# Side-chain changes in a minibinder against TsaE

The target is the tRNA threonylcarbamoyladenosine biosynthesis protein TsaE from a Woeseiaceae bacterium.

Target sequence: MNIKLFLKNEQSTNLLGLIFTKILNSHKEGLVVSLKGEMGSGKTTLVRAIIKELGHVGSVPSPTYTLIEPYRISNKPIYHIDLYRIEEDLELEFIGWNDFEANSLIFIEWPERVHRVYKSSDIMIDFDLDIEGRKVKIKSMSSKGTSLIKNIESEIKLQKNIIIL

Starting binder sequence: MSEARIERLRRLYRDQLRGLRDMEVAAGSLEQEFLEEQFRRLASSALPISFDVAEAILERMENGEISASEYAREILAEFRRVYG

The effect of each change is inferred from a predicted interface, so structures and outcomes alike are computed rather than measured.

## Variant 1: Thr, Trp, Asn and Leu in place of Arg5, Arg8, Asp15 and Phe34

In the starting binder, our first baseline, Arg5 forms a salt bridge with target Glu88, Arg8 with target Glu87 and Glu91, and Asp15 with target Arg85. Binder Phe34 rests against target Pro70, Tyr71 and Arg72.

The variant shows a large loss of predicted affinity, and no reliable bound arrangement emerges. Losing the charge pairs is a plausible cause, but no single change can be blamed.

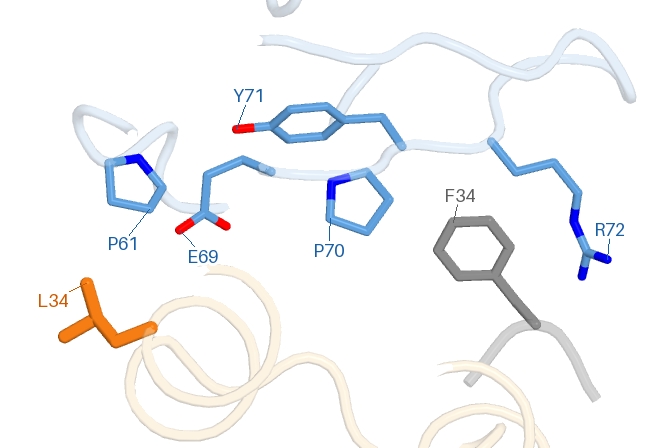
Leucine in place of binder Phe34, overlaid on the baseline's pose, with the old side chain gray, the new one orange, and target Pro61, Glu69, Pro70, Tyr71 and Arg72 blue. These views use one predicted model apiece and draw its polar contacts as dashes; the text counts only contacts that most of the models share.

## Variant 2: glutamate in place of Ala26

Ala26, in the binder's first helix, makes no steady contact with the target. With glutamate there, the predicted grip loosens greatly.

The binder can no longer be placed with confidence, which the contacts do not explain.

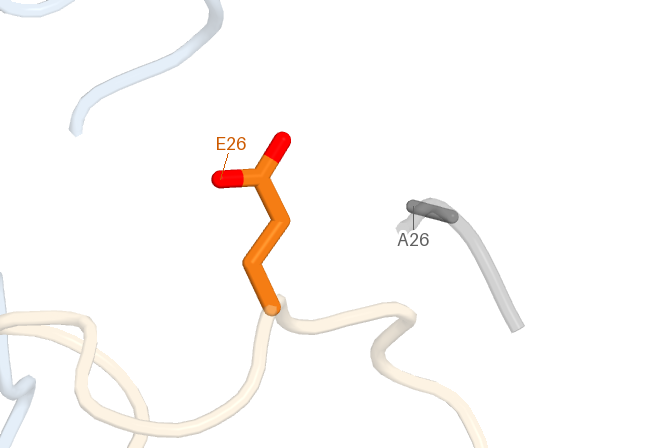
Glutamate in place of binder Ala26, overlaid on the baseline's pose, with no target residue close enough to draw.

## Variant 3: tyrosine in place of Glu24

Binder Glu24, on the same helix, also lacks a steady partner on the target. Tyrosine here is predicted to benefit binding, and this variant becomes the baseline.

Tyr24 makes no steady contact either, but binder Met23 now meets target Glu69 and Tyr71, and binder Phe34 reaches target Pro77. The effect seems indirect, perhaps a shift in how the helices sit.

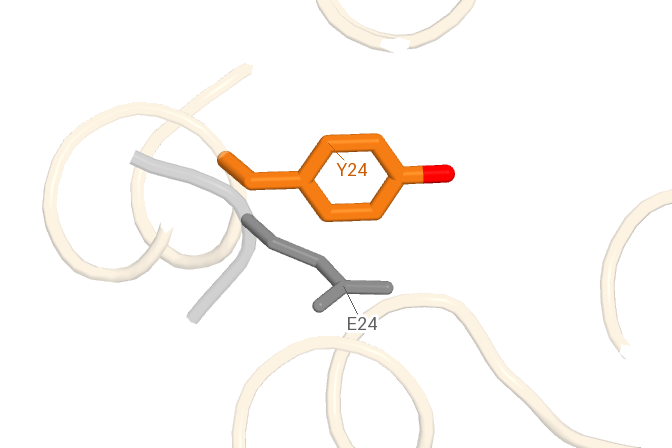
Tyrosine in place of binder Glu24, with no target residue near enough to show.

## Variant 4: glutamate in place of Ala26, alongside Tyr24

Binder Ala26 still has no steady target contact. Following the change, the design is predicted to bind about as strongly as before, so the baseline keeps alanine.

Glu26 hydrogen-bonds to target Ser59, and binder Arg41 to the backbone of target Asp99, without net benefit. Compare variant 2: the same change can fare very differently in another background.

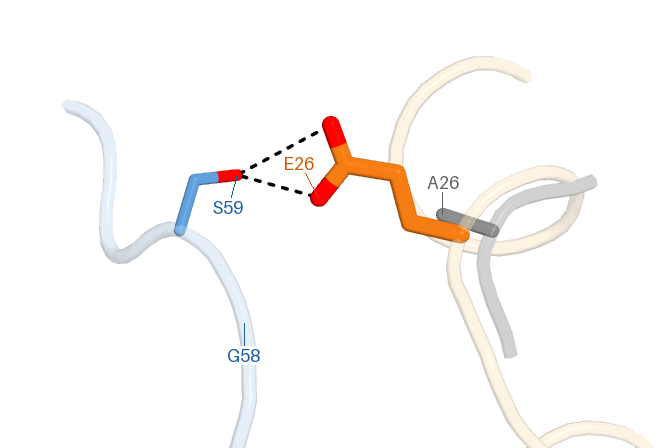
Glutamate in place of binder Ala26, near target Gly58 and Ser59.

## Variant 5: Leu, Trp, Lys and Met in place of Glu31, Phe34, Ala46 and Leu47

These positions lie in the binder's second helix. Glu31 grazes target His56, while Ala46 and Leu47 brush target Phe94. Phe34 covers target Pro70, Tyr71, Arg72, Pro77 and Tyr79.

The changes leave the predicted hold far looser than the baseline's, with no dependable placement. Tryptophan may be too bulky for this patch, though its effect is not isolated.

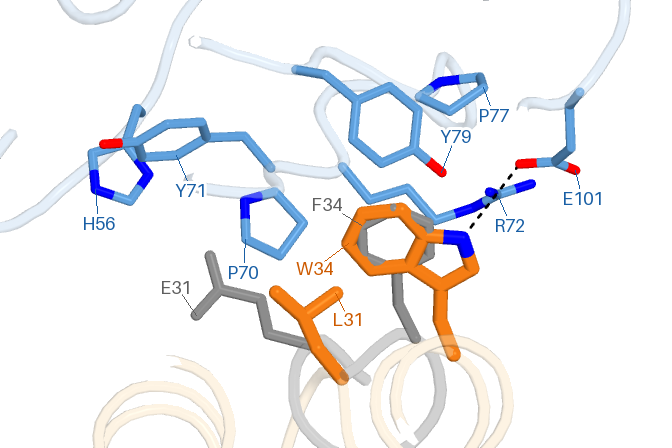
Tryptophan and leucine in place of binder Phe34 and Glu31, with target His56, Pro70, Tyr71, Arg72 and Tyr79.

## Variant 6: histidine in place of Leu9

Leu9, in the binder's first helix, lies against target Glu91 and Phe94. Compared with the baseline, predicted binding is worse.

His9 keeps both neighbours and adds a hydrogen bond to Glu91. However, binder Met1 leaves target Phe94, and binder Gln16 loses its hydrogen bond to the backbone of target Ile95. A polar ring probably suits Phe94 less well than leucine does.

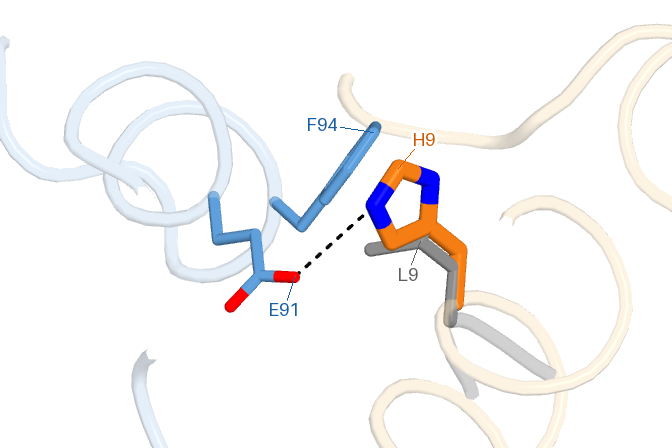
Histidine in place of binder Leu9, beside target Glu91 and Phe94.

## Variant 7: Lys, Lys, Ile and Ser in place of Glu31, Phe34, Leu42 and Ala46

Binder Phe34 sits on the patch around target Pro70, and binder Leu42 on target Ile95. Binder Glu31 and Ala46 only skim target His56 and Phe94, respectively.

The result is a large loss of predicted affinity, and the binding geometry is uncertain. Lysine at position 34 would trade aromatic packing for a positive charge near target Arg72, one possible cause among several.

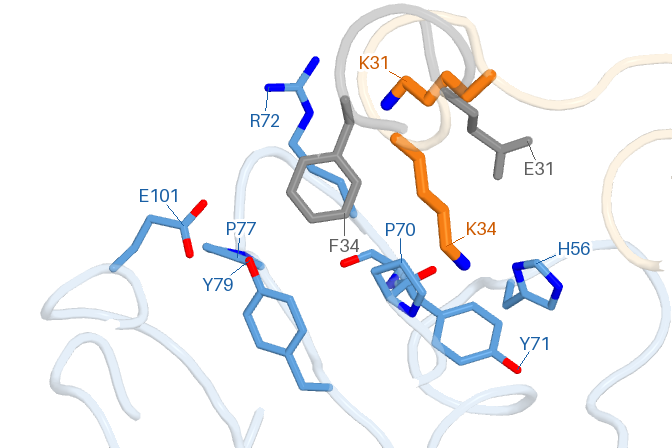
Lysines in place of binder Phe34 and Glu31, overlaid on the baseline's pose near target His56, Pro70, Tyr71 and Arg72.

## Variant 8: alanine in place of Leu9

This change shortens the binder side chain lying against target Glu91 and Phe94. The predicted grip loosens.

Ala9 touches Phe94 but no longer Glu91. New contacts from binder Leu12 to target Glu91 and from binder Gln16 to target Ile68 do not compensate. Together with histidine, this suggests that position 9 needs both size and nonpolar character.

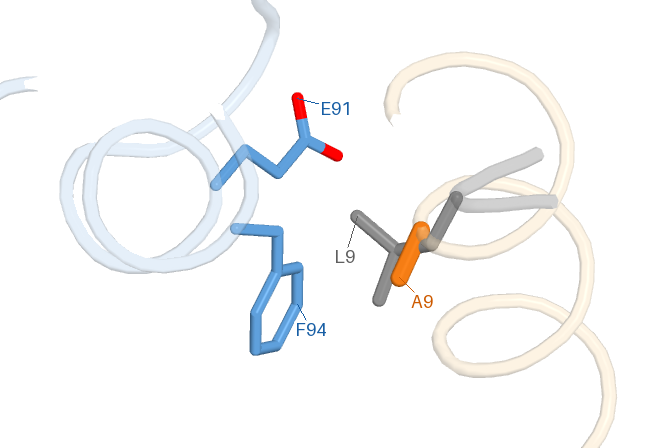
Alanine in place of binder Leu9, beside target Glu91 and Phe94.

## Variant 9: Gln, Asp, Ser and Tyr in place of Arg5, Ala26, Glu31 and Phe34

On the binder, Arg5 pairs with target Glu88, Ala26 has no steady partner, Glu31 grazes target His56, and Phe34 covers the target's Pro70 patch.

Applied together, the changes are predicted to be highly detrimental to binding. No trustworthy complex emerges, so contacts cannot show which matters most.

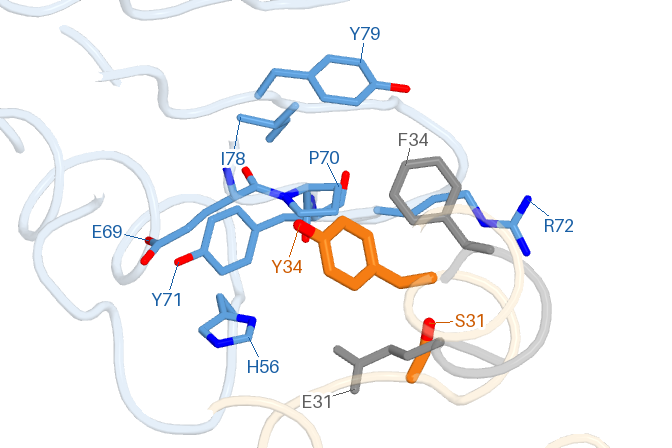
Tyrosine and serine in place of binder Phe34 and Glu31, overlaid on the baseline's pose near target His56, Pro70, Tyr71, Arg72 and Tyr79.

## Variant 10: Ile, Gly, Glu and Asn in place of Leu12, Asp15, Gln38 and Ser45

Binder Leu12 nestles against target Leu67, Arg85 and Ile95, and binder Asp15 pairs with that arginine. Binder Gln38 touches target Pro70 and hydrogen-bonds to target Tyr79. Binder Ser45 touches target Phe94 and bonds to the backbone of target Gly96.

Following these changes, the design is expected to bind far more weakly, and its position is unresolved. Glycine could destabilize the helix as well as remove a salt bridge, but the other changes may contribute.

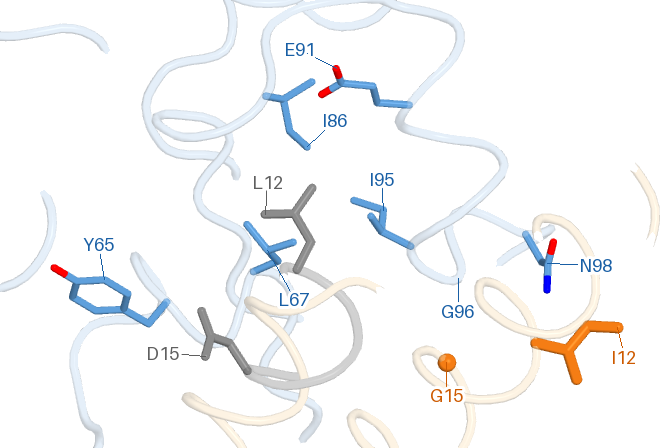
Isoleucine and glycine in place of binder Leu12 and Asp15, overlaid on the baseline's pose near target Tyr65, Leu67, Glu91 and Ile95.

## Variant 11: tyrosine in place of Asp15

Here binder Asp15, the salt-bridge partner of target Arg85, changes alone. Tyrosine leaves the modelled hold far looser than the baseline's.

There is no reliable placement to inspect. Asparagine and glycine also removed this charge in variants that fared badly, so the salt bridge probably matters, although tyrosine's bulk may add to the cost.

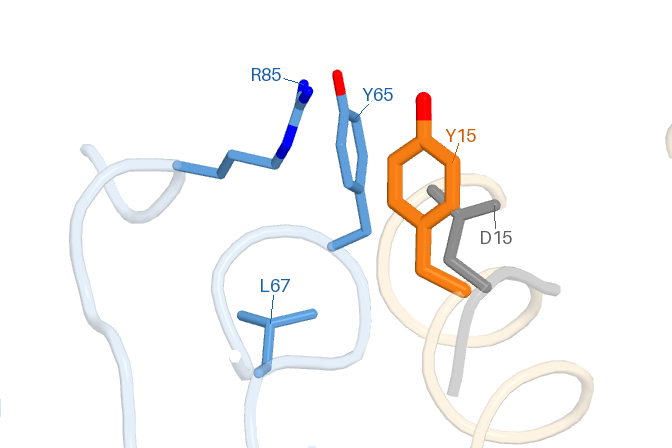
Tyrosine in place of binder Asp15, with target Tyr65, Leu67 and Arg85.

## Variant 12: tyrosine in place of Phe34

This change adds a hydroxyl to the binder ring that covers target Pro70, Tyr71, Arg72, Pro77 and Tyr79. Against the baseline, predicted binding is worse.

Tyr34 hydrogen-bonds to Tyr79 but gives up packing against it and Pro77. The patch appears to favor close nonpolar contact over an added polar bond.

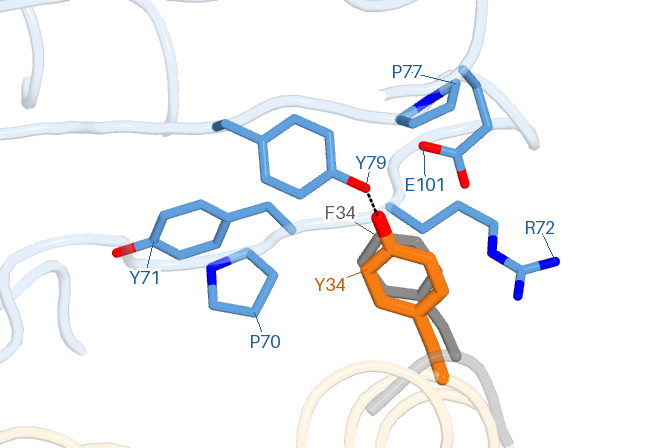
Tyrosine in place of binder Phe34, with target Pro70, Tyr71, Arg72, Pro77 and Tyr79.

## Variant 13: isoleucine in place of Glu31

Binder Glu31 makes only glancing contact with target His56. The isoleucine variant shows a large loss of predicted affinity.

The binder has no well-defined position, and so slight a contact hardly explains why. A branched, nonpolar side chain may be a poor fit at this point in the helix.

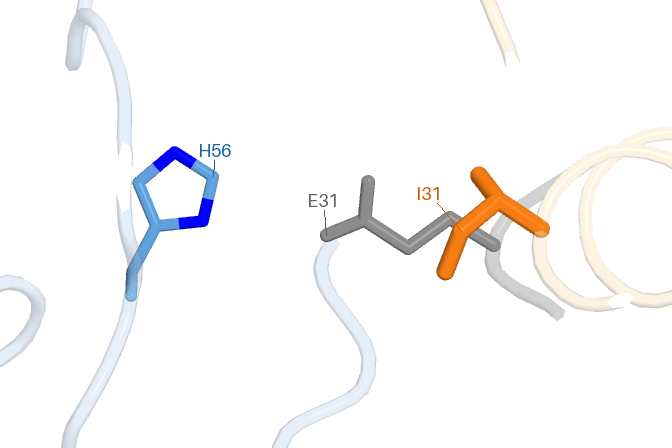
Isoleucine in place of binder Glu31, near target His56.

## Variant 14: glutamine in place of Glu31

The binder residue that grazes target His56 now keeps its shape but loses its charge. The predicted grip tightens, and Gln31 joins Tyr24 in the baseline.

Gln31 lies against target His56 and Tyr71 and hydrogen-bonds to the backbone of target Arg72. An amide can donate a hydrogen bond, unlike charged glutamate or isoleucine, which may explain the gain.

Elsewhere, binder Leu20 and Met23 leave target Pro70, and Leu20 meets target Thr66. Binder Gln38 reaches target Ile68, and binder Arg41 bonds to the backbone of target Asn98.

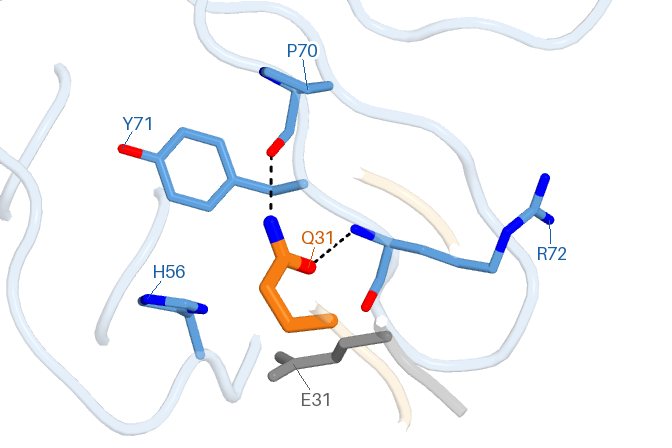
Glutamine in place of binder Glu31, with target His56, Pro70, Tyr71 and Arg72.

## Variant 15: serine in place of Leu42

Leu42, in the binder's second helix, presses against target Ile95. Serine here is predicted to be detrimental to binding, so leucine stays.

Ser42 scarcely reaches target Ile95, Gly96 and Asp99. Binder Gln16, Gln31 and Arg41 also lose packing against target Leu67, Tyr71 and Tyr79, respectively. Leucine's hydrophobic bulk probably helps seat the wider interface.

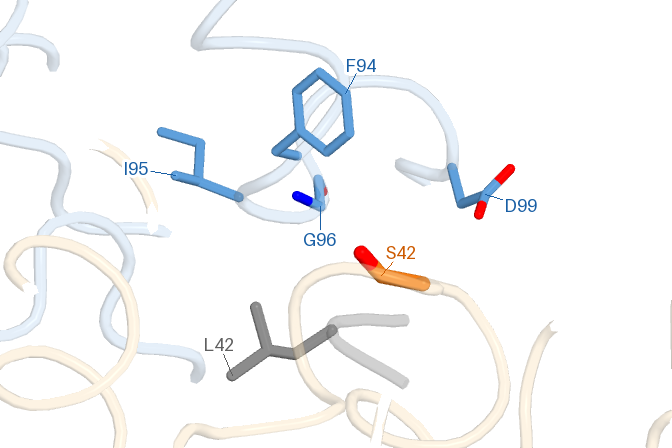
Serine in place of binder Leu42, with target Phe94, Ile95, Gly96 and Asp99.

## Variant 16: Gln, Glu, Phe and Ala in place of Arg5, Ala26, Met61 and Ser69

Binder Arg5 forms a salt bridge with target Glu88. Ala26, Met61 and Ser69, in the binder's first, third and fourth helices, have no steady target contact. Following these changes, the design is predicted to bind far more strongly, and all are kept.

Gln5 and Glu26 merely brush target Glu88 and Ser59, while Phe61 and Ala69 find no steady partner. Elsewhere, binder Pro48 and Ile49 settle onto target Phe94, and binder Ser45 hydrogen-bonds to target Asn98. Binder Gln31 loses packing against target His56 and Tyr71, as does binder Arg41 against target Tyr79. Better seating around Phe94 may explain the gain, but no individual change can take the credit.

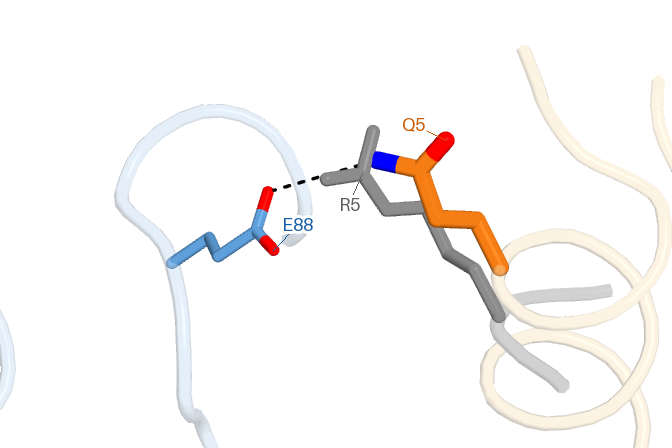
Glutamine in place of binder Arg5, near target Glu88.

## The resulting design

Variant 16 is the best design overall, with far better predicted binding than the start. It carries Gln5, Tyr24, Glu26, Gln31, Phe61 and Ala69, and its interface is modelled with confidence.

Final binder sequence: MSEAQIERLRRLYRDQLRGLRDMYVEAGSLQQEFLEEQFRRLASSALPISFDVAEAILERFENGEISAAEYAREILAEFRRVYG

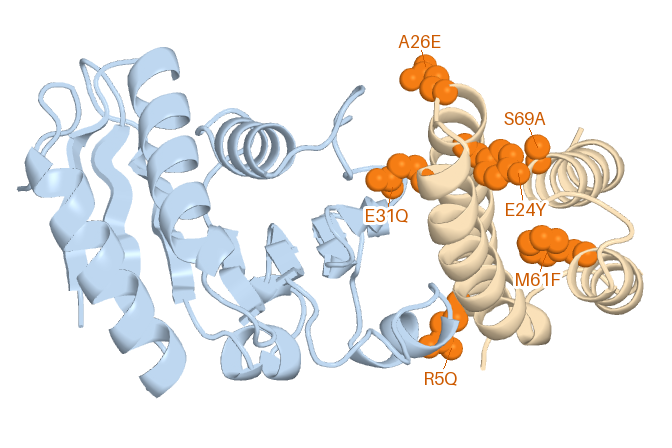
The whole final complex, with the target pale blue, the binder pale orange, and side chains that differ from the start as orange spheres.

## What this target wants from a binder

The predictions favor substantial nonpolar side chains on the binder: Leu9 against target Phe94, Leu42 against target Ile95, and Phe34 on the patch around target Pro70. Binder Leu12, Met23, Pro48 and Ile49 add packing, though none is tested alone.

Among polar contacts, they favor aspartate at binder position 15, facing target Arg85, and glutamine at 31, bonding to the backbone of target Arg72. The final model also pairs binder Arg8 with target Glu87 and Glu91, and bonds binder Gln16, Gln38, Arg41 and Ser45 to the target backbone. The salt bridge from binder Arg5 appears dispensable, whereas binder Tyr24 helps without steady contact.

The predictions argue against small or polar residues at binder positions 9 and 42, tyrosine at 15 or 34, and isoleucine at 31. As binder His9 and Tyr34 suggest, a new hydrogen bond may not repay the packing it costs.